# Reading a nanobody's grip on a helix-turn-helix regulator

In the middle of this site sits an isoleucine, a greasy side chain on a target helix, with polar and charged neighbours around it. Several parts of the binder converge on it, so much of the design question is what to place over that patch and what to place around it.

The target is a helix-turn-helix transcriptional regulator from Bacillaceae, a family of proteins that typically bind DNA. The binder is a nanobody, a single antibody domain that makes contact mainly through three loops, CDR1 to CDR3. Both chains are numbered sequentially from the first residue shown.

Target sequence: MAYRIGKCLLTDRLRQIGMTQQQLAEKMGVSKQQVNRWCNDRQGMTMETAKNIASLVGLNCSDELYEWKRIPSRN

Starting binder, the first reference: EVQLVESGGGLVQAGGSLRLFCAASGFTLSTRGTAWLRQAPGKRREWVALINPGGSTYYADSVKDRFTISRDNAKNTVSLQMNSLKPEDTAIYFCARIKSSGRYLWGQGTQVTVSS

Backbone model:
């Protein structure tokens, strides 16, 4: 049983709470361009980054920042 | 049935204080993040504050150090203490629950009016 990372959901999570990409960037201490790269799947998050973003957007855990695809096991 | 109900809004002079409440029925608030948003006439709804399930709090820069979000798990409520109010804080205030499915649960809002 394995999982593969899917689409980043950060745009949707920000919309849920009314937070802008600029506001998240300020709270994370990064550029708005960096937030945009995460939102558009141009760059993945580190585990530390994902945990901090999840905290800032009110998620229970960081895996809610991404879709996940289940990959069938062989035999 | 699940609901969020905001209360505590009203008219206050600049420099004054108000405390808003968000009460949940049909579910437990502490299991997910709760945010306060506001919408002034002619403007889009904007984020004000958030308390996450672990109790950490975050604020928009425009309200930092003036507003305090807190949660009372025994009463299943979230509150927003608003101090040093300014006319630009005038808005309808909403509480919102963050949901795993991406859907929003919002209350009907409570009006806050700050006169100069």
């Amino acid at each position: 049983m394995a999982y593969r990372i899917g689409k980043c959901l950060l745009t949707d999570r920000l919309r849920q709470i009314g937070m802008t990409q600029q506001q998240l960037a300020e709270k994370m201490g990064v550029s708005k361009q960096q937030v945009n790269r995460w939102c558009n799947d141009r760059q993945g998050m580190t585990m530390e980054t994902a945990k901090n973003i999840a905290s800032l957007v009110g998620l229970n855990c960081s895996d809610e920042l991404y879709e996940w695809k289940r990959i069938p096991s062989r035999n | 049935e699940v609901q969020l109900v905001e209360s505590g809004g009203g008219l206050v002079q600049a420099g004054g204080s108000l405390r808003l409440f968000c009460a949940a029925s049909g579910f437990t608030l502490s299991t997910r993040g709760t945010a306060w948003l506001r919408q002034a006439p002619g403007k889009r709804r904007e984020w004000v504050a958030l308390i996450n399930p672990g109790g950490s709090t975050y604020y928009a820069d425009s309200v930092k150090d003036r507003f305090t979000i807190s949660r009372d798990n025994a009463k299943n409520t979230v509150s927003l203490q608003m101090n040093s109010l300014k006319p630009e804080d005038t808005a309808i205030y909403f509480c919102a629950r963050i949901k795993s499915s991406g859907r929003y649960l919002w209350g009907q809002g409570t009006q806050v009016t700050v006169s100069s």

The isoleucine is target Ile17. Binder Ala35, Leu37, Leu50, Ile98 and Tyr104 all pack on it. Around them, binder Asn52 and Tyr58 reach target Ser55, and binder Arg32 pairs with target Glu64.

Structures and outcomes here all come from computer prediction, not measurement, and real binding may differ.

## The third loop beside Gln16

The first variant carries serine 100 to tyrosine and tyrosine 104 to phenylalanine. With both in place, the target is predicted to be engaged about as well as by the reference, which stays unchanged. In the reference, the Tyr104 side chain hydrogen-bonds to the backbone of target Arg15 and Gln16 and packs there and on Ile17. Phe104 loses those hydrogen bonds but still packs on Arg15 and Gln16. Tyr100 keeps its backbone hydrogen bond to target Arg13 and adds packing on Glu64, which may offset the loss.

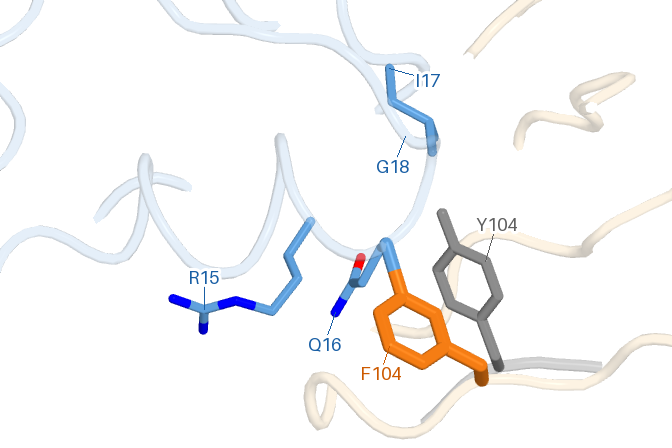
Tyrosine 104 to phenylalanine on the binder, old side chain gray and new one orange, with target Arg15, Gln16, Ile17 and Gly18 in blue. Dashes in these pictures mark polar contacts in a single prediction; the text goes by what most predictions agree on, which may be fewer bonds.

## The greasy centre around Ile17

Next comes isoleucine 98 to lysine, alone. Following this substitution, the binder is predicted to bind the target far more weakly, and the reference stands. Ile98, in CDR3, packs on target Ile17 and Gly58. The model cannot place Lys98 with confidence. A likely reason is that a charged side chain is a poor match for a greasy patch.

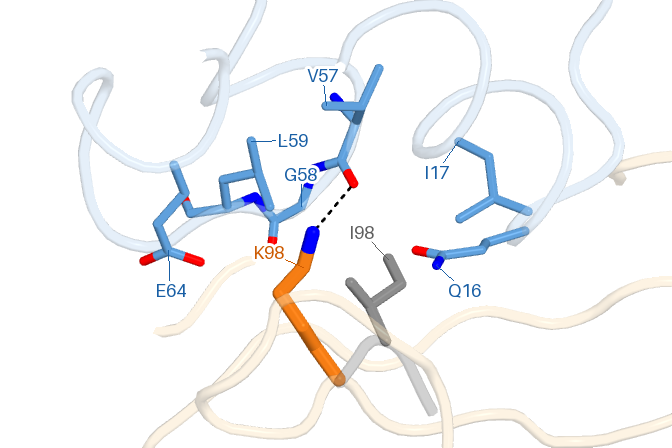
Isoleucine 98 to lysine on the binder, near target Gln16, Ile17, Val57, Gly58, Leu59 and Glu64.

Another variant pairs leucine 50 to proline with isoleucine 98 to histidine. The likely effect, by prediction, is much weaker binding, so the reference is kept. Leu50, in CDR2, packs on target Ile17, Val57 and Gly58, next to Ile98. Neither replacement settles into a trustworthy position. Histidine is more polar than isoleucine, which may hurt here, but the pair does not show which substitution costs more.

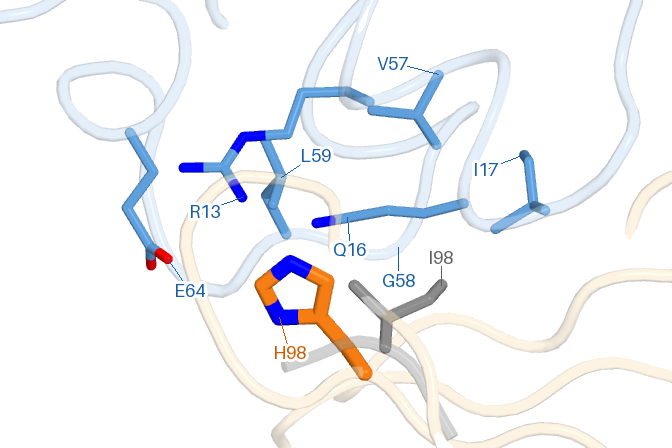
Isoleucine 98 to histidine, laid onto the earlier design's pose, near target Arg13, Gln16, Ile17, Val57, Gly58, Leu59 and Glu64.

Leucine 50 to serine tests that CDR2 position by itself. Following it, the target is predicted to be bound much worse than by the reference, which does not change. The leucine's packing on Ile17, Val57 and Gly58 has no dependable replacement. Serine is smaller and polar, so it probably cannot fill the same greasy space.

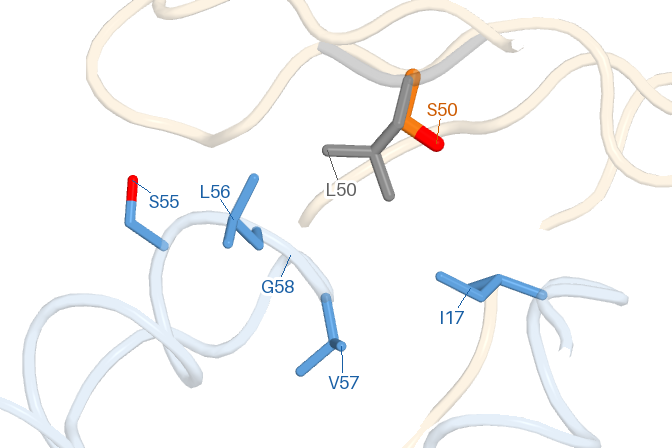
Leucine 50 to serine, laid onto the earlier design's pose, near target Ile17, Ser55, Leu56, Val57 and Gly58.

## Between Ser55 and the Asn60 loop

Now tyrosine 58 to isoleucine, together with serine 100 to aspartate: predicted affinity is decreased relative to the reference, which carries on. Tyr58, in CDR2, hydrogen-bonds to target Ser55 and packs on it and on Leu56. Isoleucine has no side-chain group to make that hydrogen bond. Ser100 offers a backbone hydrogen bond to target Arg13. Neither new residue is placed reliably, and the loss cannot be assigned to one of them.

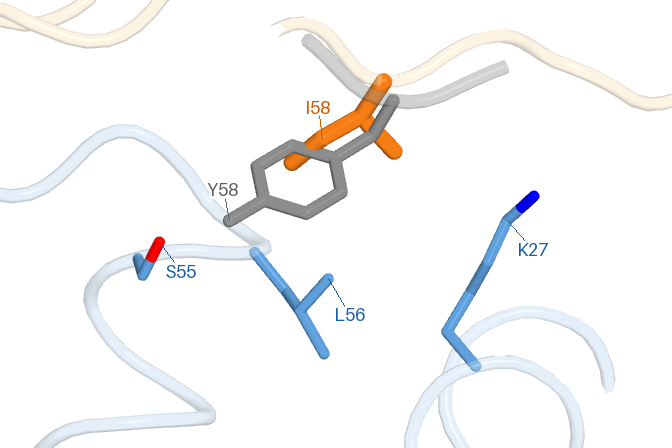
Tyrosine 58 to isoleucine on the binder, near target Lys27, Ser55 and Leu56.

If isoleucine 98 to methionine is introduced into the binder, binding to the target is predicted to weaken, and the reference remains. Methionine is greasy too, yet its position over Ile17 and Gly58 is uncertain. Its longer, more flexible chain may fit less well than the compact isoleucine, so greasiness alone does not seem to be enough at this position.

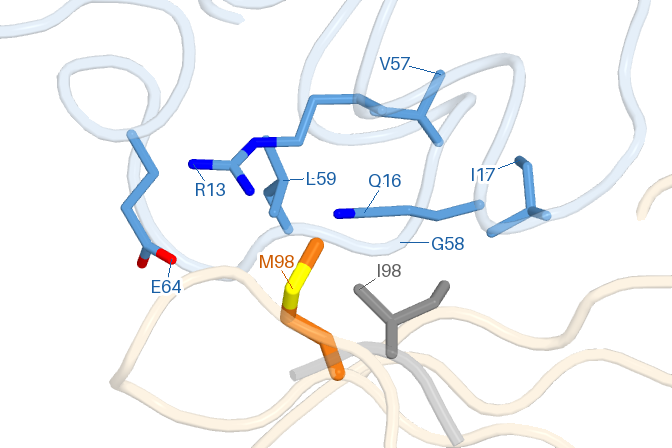
Isoleucine 98 to methionine on the binder, near target Arg13, Gln16, Ile17, Val57, Gly58, Leu59 and Glu64.

With proline 53 to serine and serine 101 to glycine in place, the target is predicted to be engaged about as well as by the reference, which is retained. Pro53, in CDR2, only grazes the target loop at Gly58, Leu59 and Asn60. Ser53 gains a hydrogen bond to Asn60. Residue 101, in CDR3, has no lasting contact with the target before or after. The new bond apparently brings little net benefit.

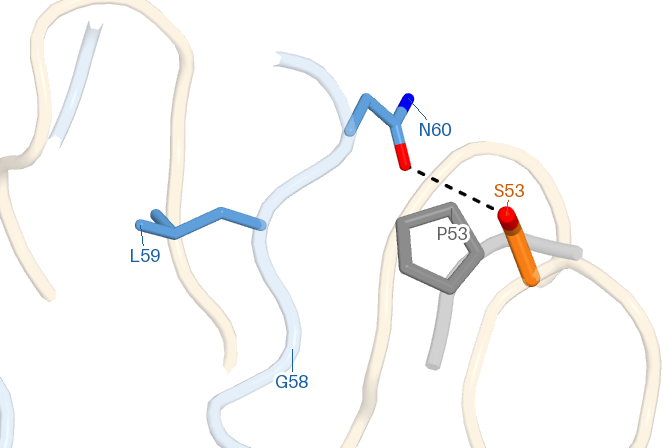
Proline 53 to serine on the binder, near target Gly58, Leu59 and Asn60.

Following leucine 50 to alanine, the binder is predicted to bind far more weakly, and the reference is unchanged. Alanine is nonpolar, as leucine is, but much smaller. The model has no firm position for it against Ile17, Val57 and Gly58. The missing bulk is the likely problem.

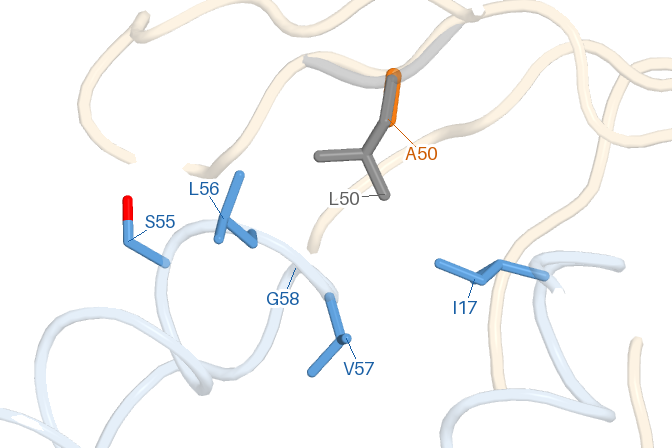
Leucine 50 to alanine, laid onto the earlier design's pose, near target Ile17, Ser55, Leu56, Val57 and Gly58.

Tyrosine 58 to aspartate comes with tyrosine 104 to arginine. The likely effect is predicted to be binding neither clearly stronger nor weaker, so the reference stays. Asp58 gives up the contacts with Ser55 and Leu56 and forms a salt bridge with target Lys27, while binder Asp61 loses its own salt bridge to that lysine. Arg104 makes no steady contact. One opposite-charge pairing thus replaces another, which may help explain the balance.

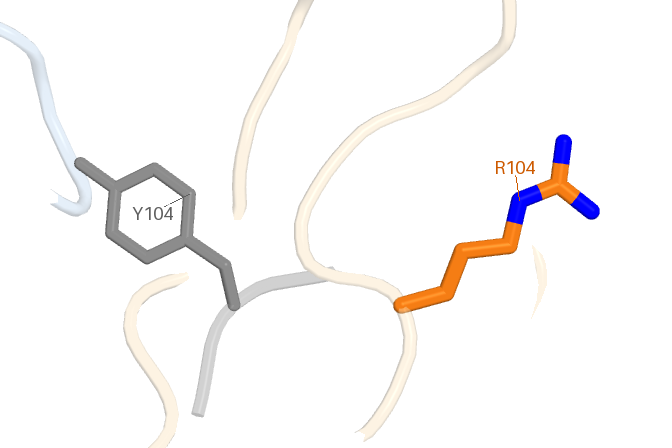
Tyrosine 104 to arginine, with the old binder laid onto the new pose and no target residue close enough to be drawn.

Following threonine 31 to valine, the target is predicted to be bound about as well as by the reference, which is carried on. Thr31, in CDR1, makes a hydrogen bond to target Asn60 through its backbone. Val31 merely brushes Asn60, while binder Pro53 now packs on it. That new packing may compensate.

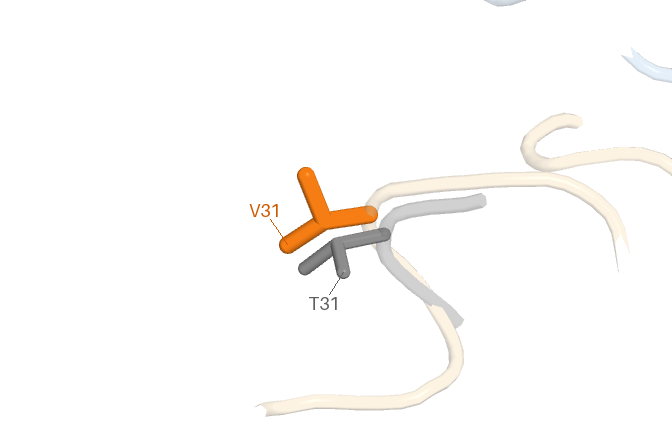
Threonine 31 to valine on the binder, with no target residue close enough to be drawn.

For the variant asparagine 52 to glutamine, predicted affinity is sharply decreased relative to the reference, which is kept. The Asn52 side chain, in CDR2, hydrogen-bonds to both the side chain and the backbone of target Ser55. Glutamine carries the same amide group on a longer chain, yet its position is not predicted with confidence. The extra length probably spoils the match.

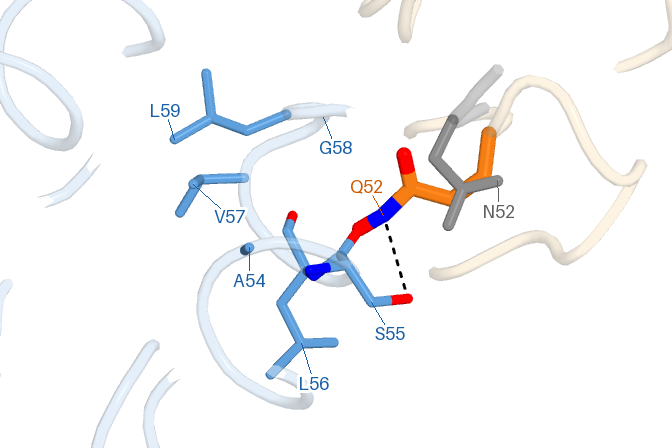
Asparagine 52 to glutamine on the binder, near target Ala54, Ser55, Leu56, Val57, Gly58 and Leu59.

If glycine 33 to phenylalanine and tyrosine 104 to methionine are introduced together, binding is predicted to weaken greatly, and the reference holds. Gly33, in CDR1, shares a backbone-to-backbone hydrogen bond with target Gly58. Phenylalanine puts a large ring where there was no side chain, and crowding is a plausible cause. Met104 is also poorly resolved, so its share of the loss stays unknown.

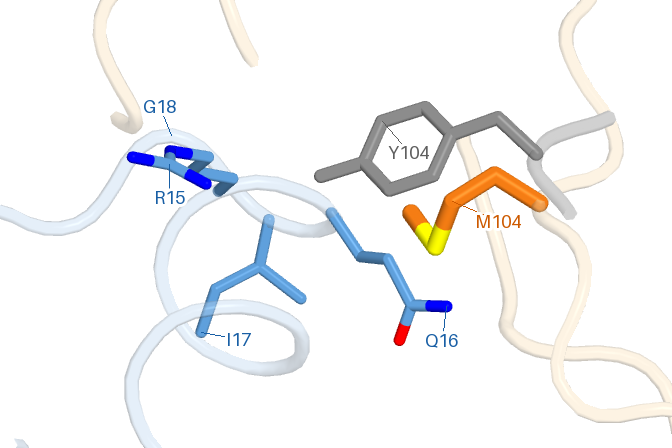
Tyrosine 104 to methionine on the binder, near target Arg15, Gln16, Ile17 and Gly18.

## Where the three loops meet Ile17 and Gly58

With isoleucine 98 to proline in place, the target is predicted to be engaged better than by the reference, and this variant becomes the new reference. Pro98 gives up Ile17 but packs on target Gly58 and Leu59. Elsewhere, Leu50 reaches Leu56, Pro53 packs on Asn60 and Tyr104 packs on Arg13, while the salt bridge from Asp61 to Lys27 is lost. Proline is compact, nonpolar and rigid, which may suit this spot.

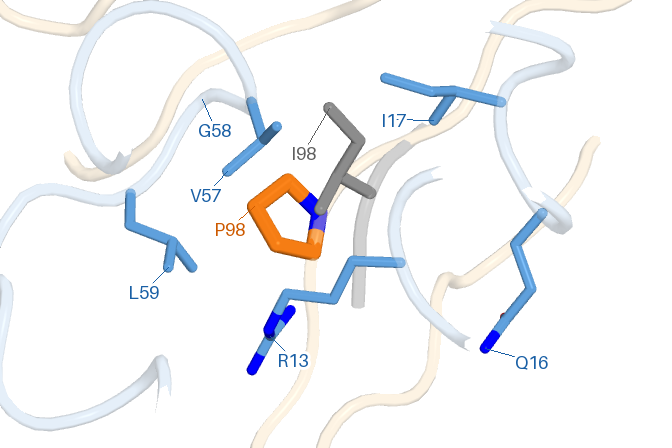
Isoleucine 98 to proline on the binder, near target Arg13, Gln16, Ile17, Val57, Gly58 and Leu59.

Alanine 35 to valine joins lysine 99 to aspartate. Following the pair, the binder is predicted to bind more strongly, and it takes over as the reference. Val35, like Ala35, packs on Ile17, with a larger greasy surface that may help. Residue 99 stays at the margin of target Arg13. Binder Arg45 gains a side-chain hydrogen bond to the backbone of Gln16, though Leu50 loses its packing on Val57 and Gly58, and Tyr58 its bond to Ser55. The two substitutions are not separated.

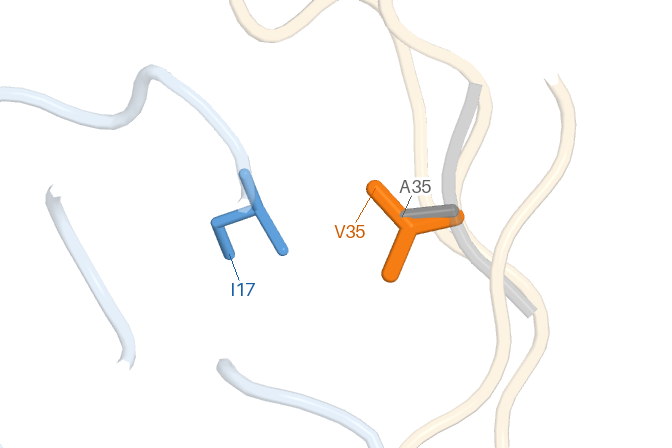
Alanine 35 to valine on the binder, against target Ile17.

Next, valine 35 returns to alanine while proline 98 becomes tyrosine. The likely effect is predicted to be much weaker binding, so the reference stays. Ala35 has no steady contact. Tyr98 gains plenty: packing on Arg13, Ile17 and Leu59, and hydrogen bonds to Gln16 and the backbone of Arg13. Tyr104, however, loses its packing on Arg13 and its hydrogen bonds to Gln16 and Val57. The bulky Tyr98 may be disturbing its neighbour, but the contacts do not fully explain so large a drop.

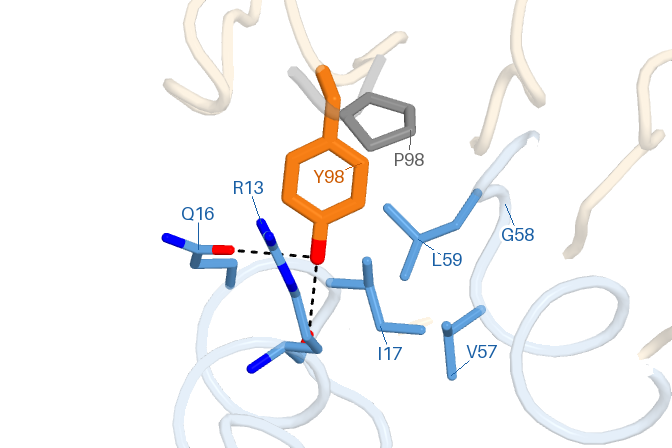
Proline 98 to tyrosine on the binder, near target Arg13, Gln16, Ile17, Val57, Gly58 and Leu59.

Following proline 53 to lysine and proline 98 to isoleucine, the target is predicted to be bound much worse than by the reference, which is retained. Lys53 hardly meets Asn60, where Pro53 packed. Ile98 keeps Leu59 but not Gly58. The hydrogen bonds from Arg45 and Tyr104 to Gln16 also disappear. Trading compact proline for a long, charged lysine may contribute, but the pair leaves the shares open.

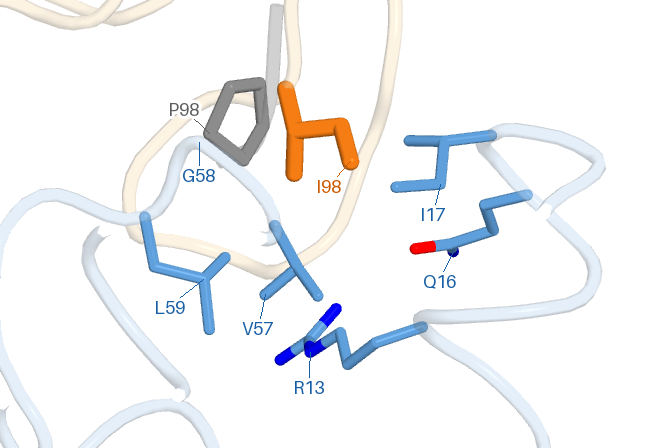
Proline 98 to isoleucine on the binder, near target Arg13, Gln16, Ile17, Val57, Gly58 and Leu59.

For the variant arginine 32 to tyrosine with aspartate 99 to lysine, predicted affinity is increased relative to the reference, and it becomes the new reference. Arg32 gives up its salt bridge with target Glu64, and Tyr32 only skims Gly58 and Asn60. Lys99, the starting residue restored, makes a backbone hydrogen bond to Arg13, as does Arg103. Those bonds may outweigh the lost charge pair, though neither substitution is tested alone.

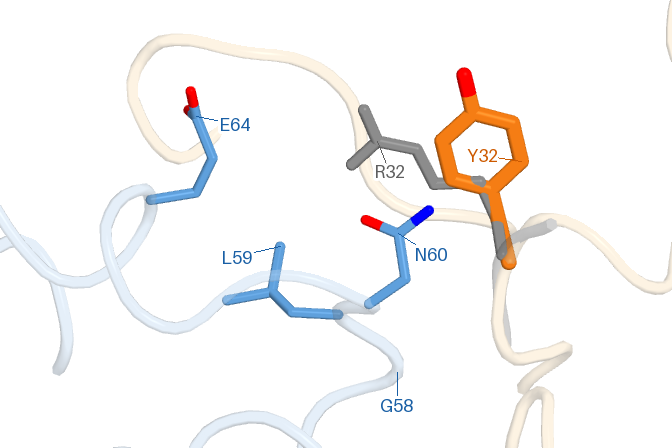
Arginine 32 to tyrosine on the binder, near target Gly58, Leu59, Asn60 and Glu64.

This last variant is the best overall, predicted to bind far better than the starting binder. It differs from the start by tyrosine 32, valine 35 and proline 98.

Final binder: EVQLVESGGGLVQAGGSLRLFCAASGFTLSTYGTVWLRQAPGKRREWVALINPGGSTYYADSVKDRFTISRDNAKNTVSLQMNSLKPEDTAIYFCARPKSSGRYLWGQGTQVTVSS

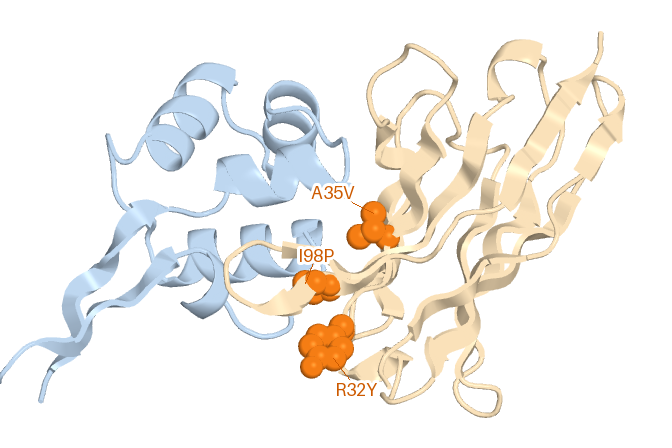
The whole final complex, target pale blue and binder pale orange, with the side chains that differ from the start as orange spheres.

## What this target wants from a binder

The predictions favor a compact, nonpolar centre over target Ile17 and the neighbouring Gly58 and Leu59. Position 98 is the most telling: proline does best, while lysine and methionine each lose on their own. Histidine, tyrosine and a return to isoleucine also lose, but in company. Position 50 wants leucine's greasy bulk, since serine and alanine both fail alone. Valine at 35 looks favorable against Ile17, though it was never isolated.

Around that centre, fit matters as much as chemistry. Position 52 favors asparagine, whose side chain bonds to Ser55, over the longer glutamine. Position 33 probably needs to stay glycine, though its only test was shared.

Other places are more forgiving. Position 31 accepts valine, and 104 appears to accept phenylalanine. Position 53 tolerates serine, while lysine there appears only in a losing pair. Position 58 gives a mixed picture: aspartate holds level and isoleucine loses, both in pairs. The salt bridge from position 32 to Glu64 seems dispensable.

The things to avoid, then, are charge at 98, a shortened side chain at 50 and a lengthened one at 52. A new contact is not a gain in itself: tyrosine 98 makes several, in a variant predicted to bind much worse.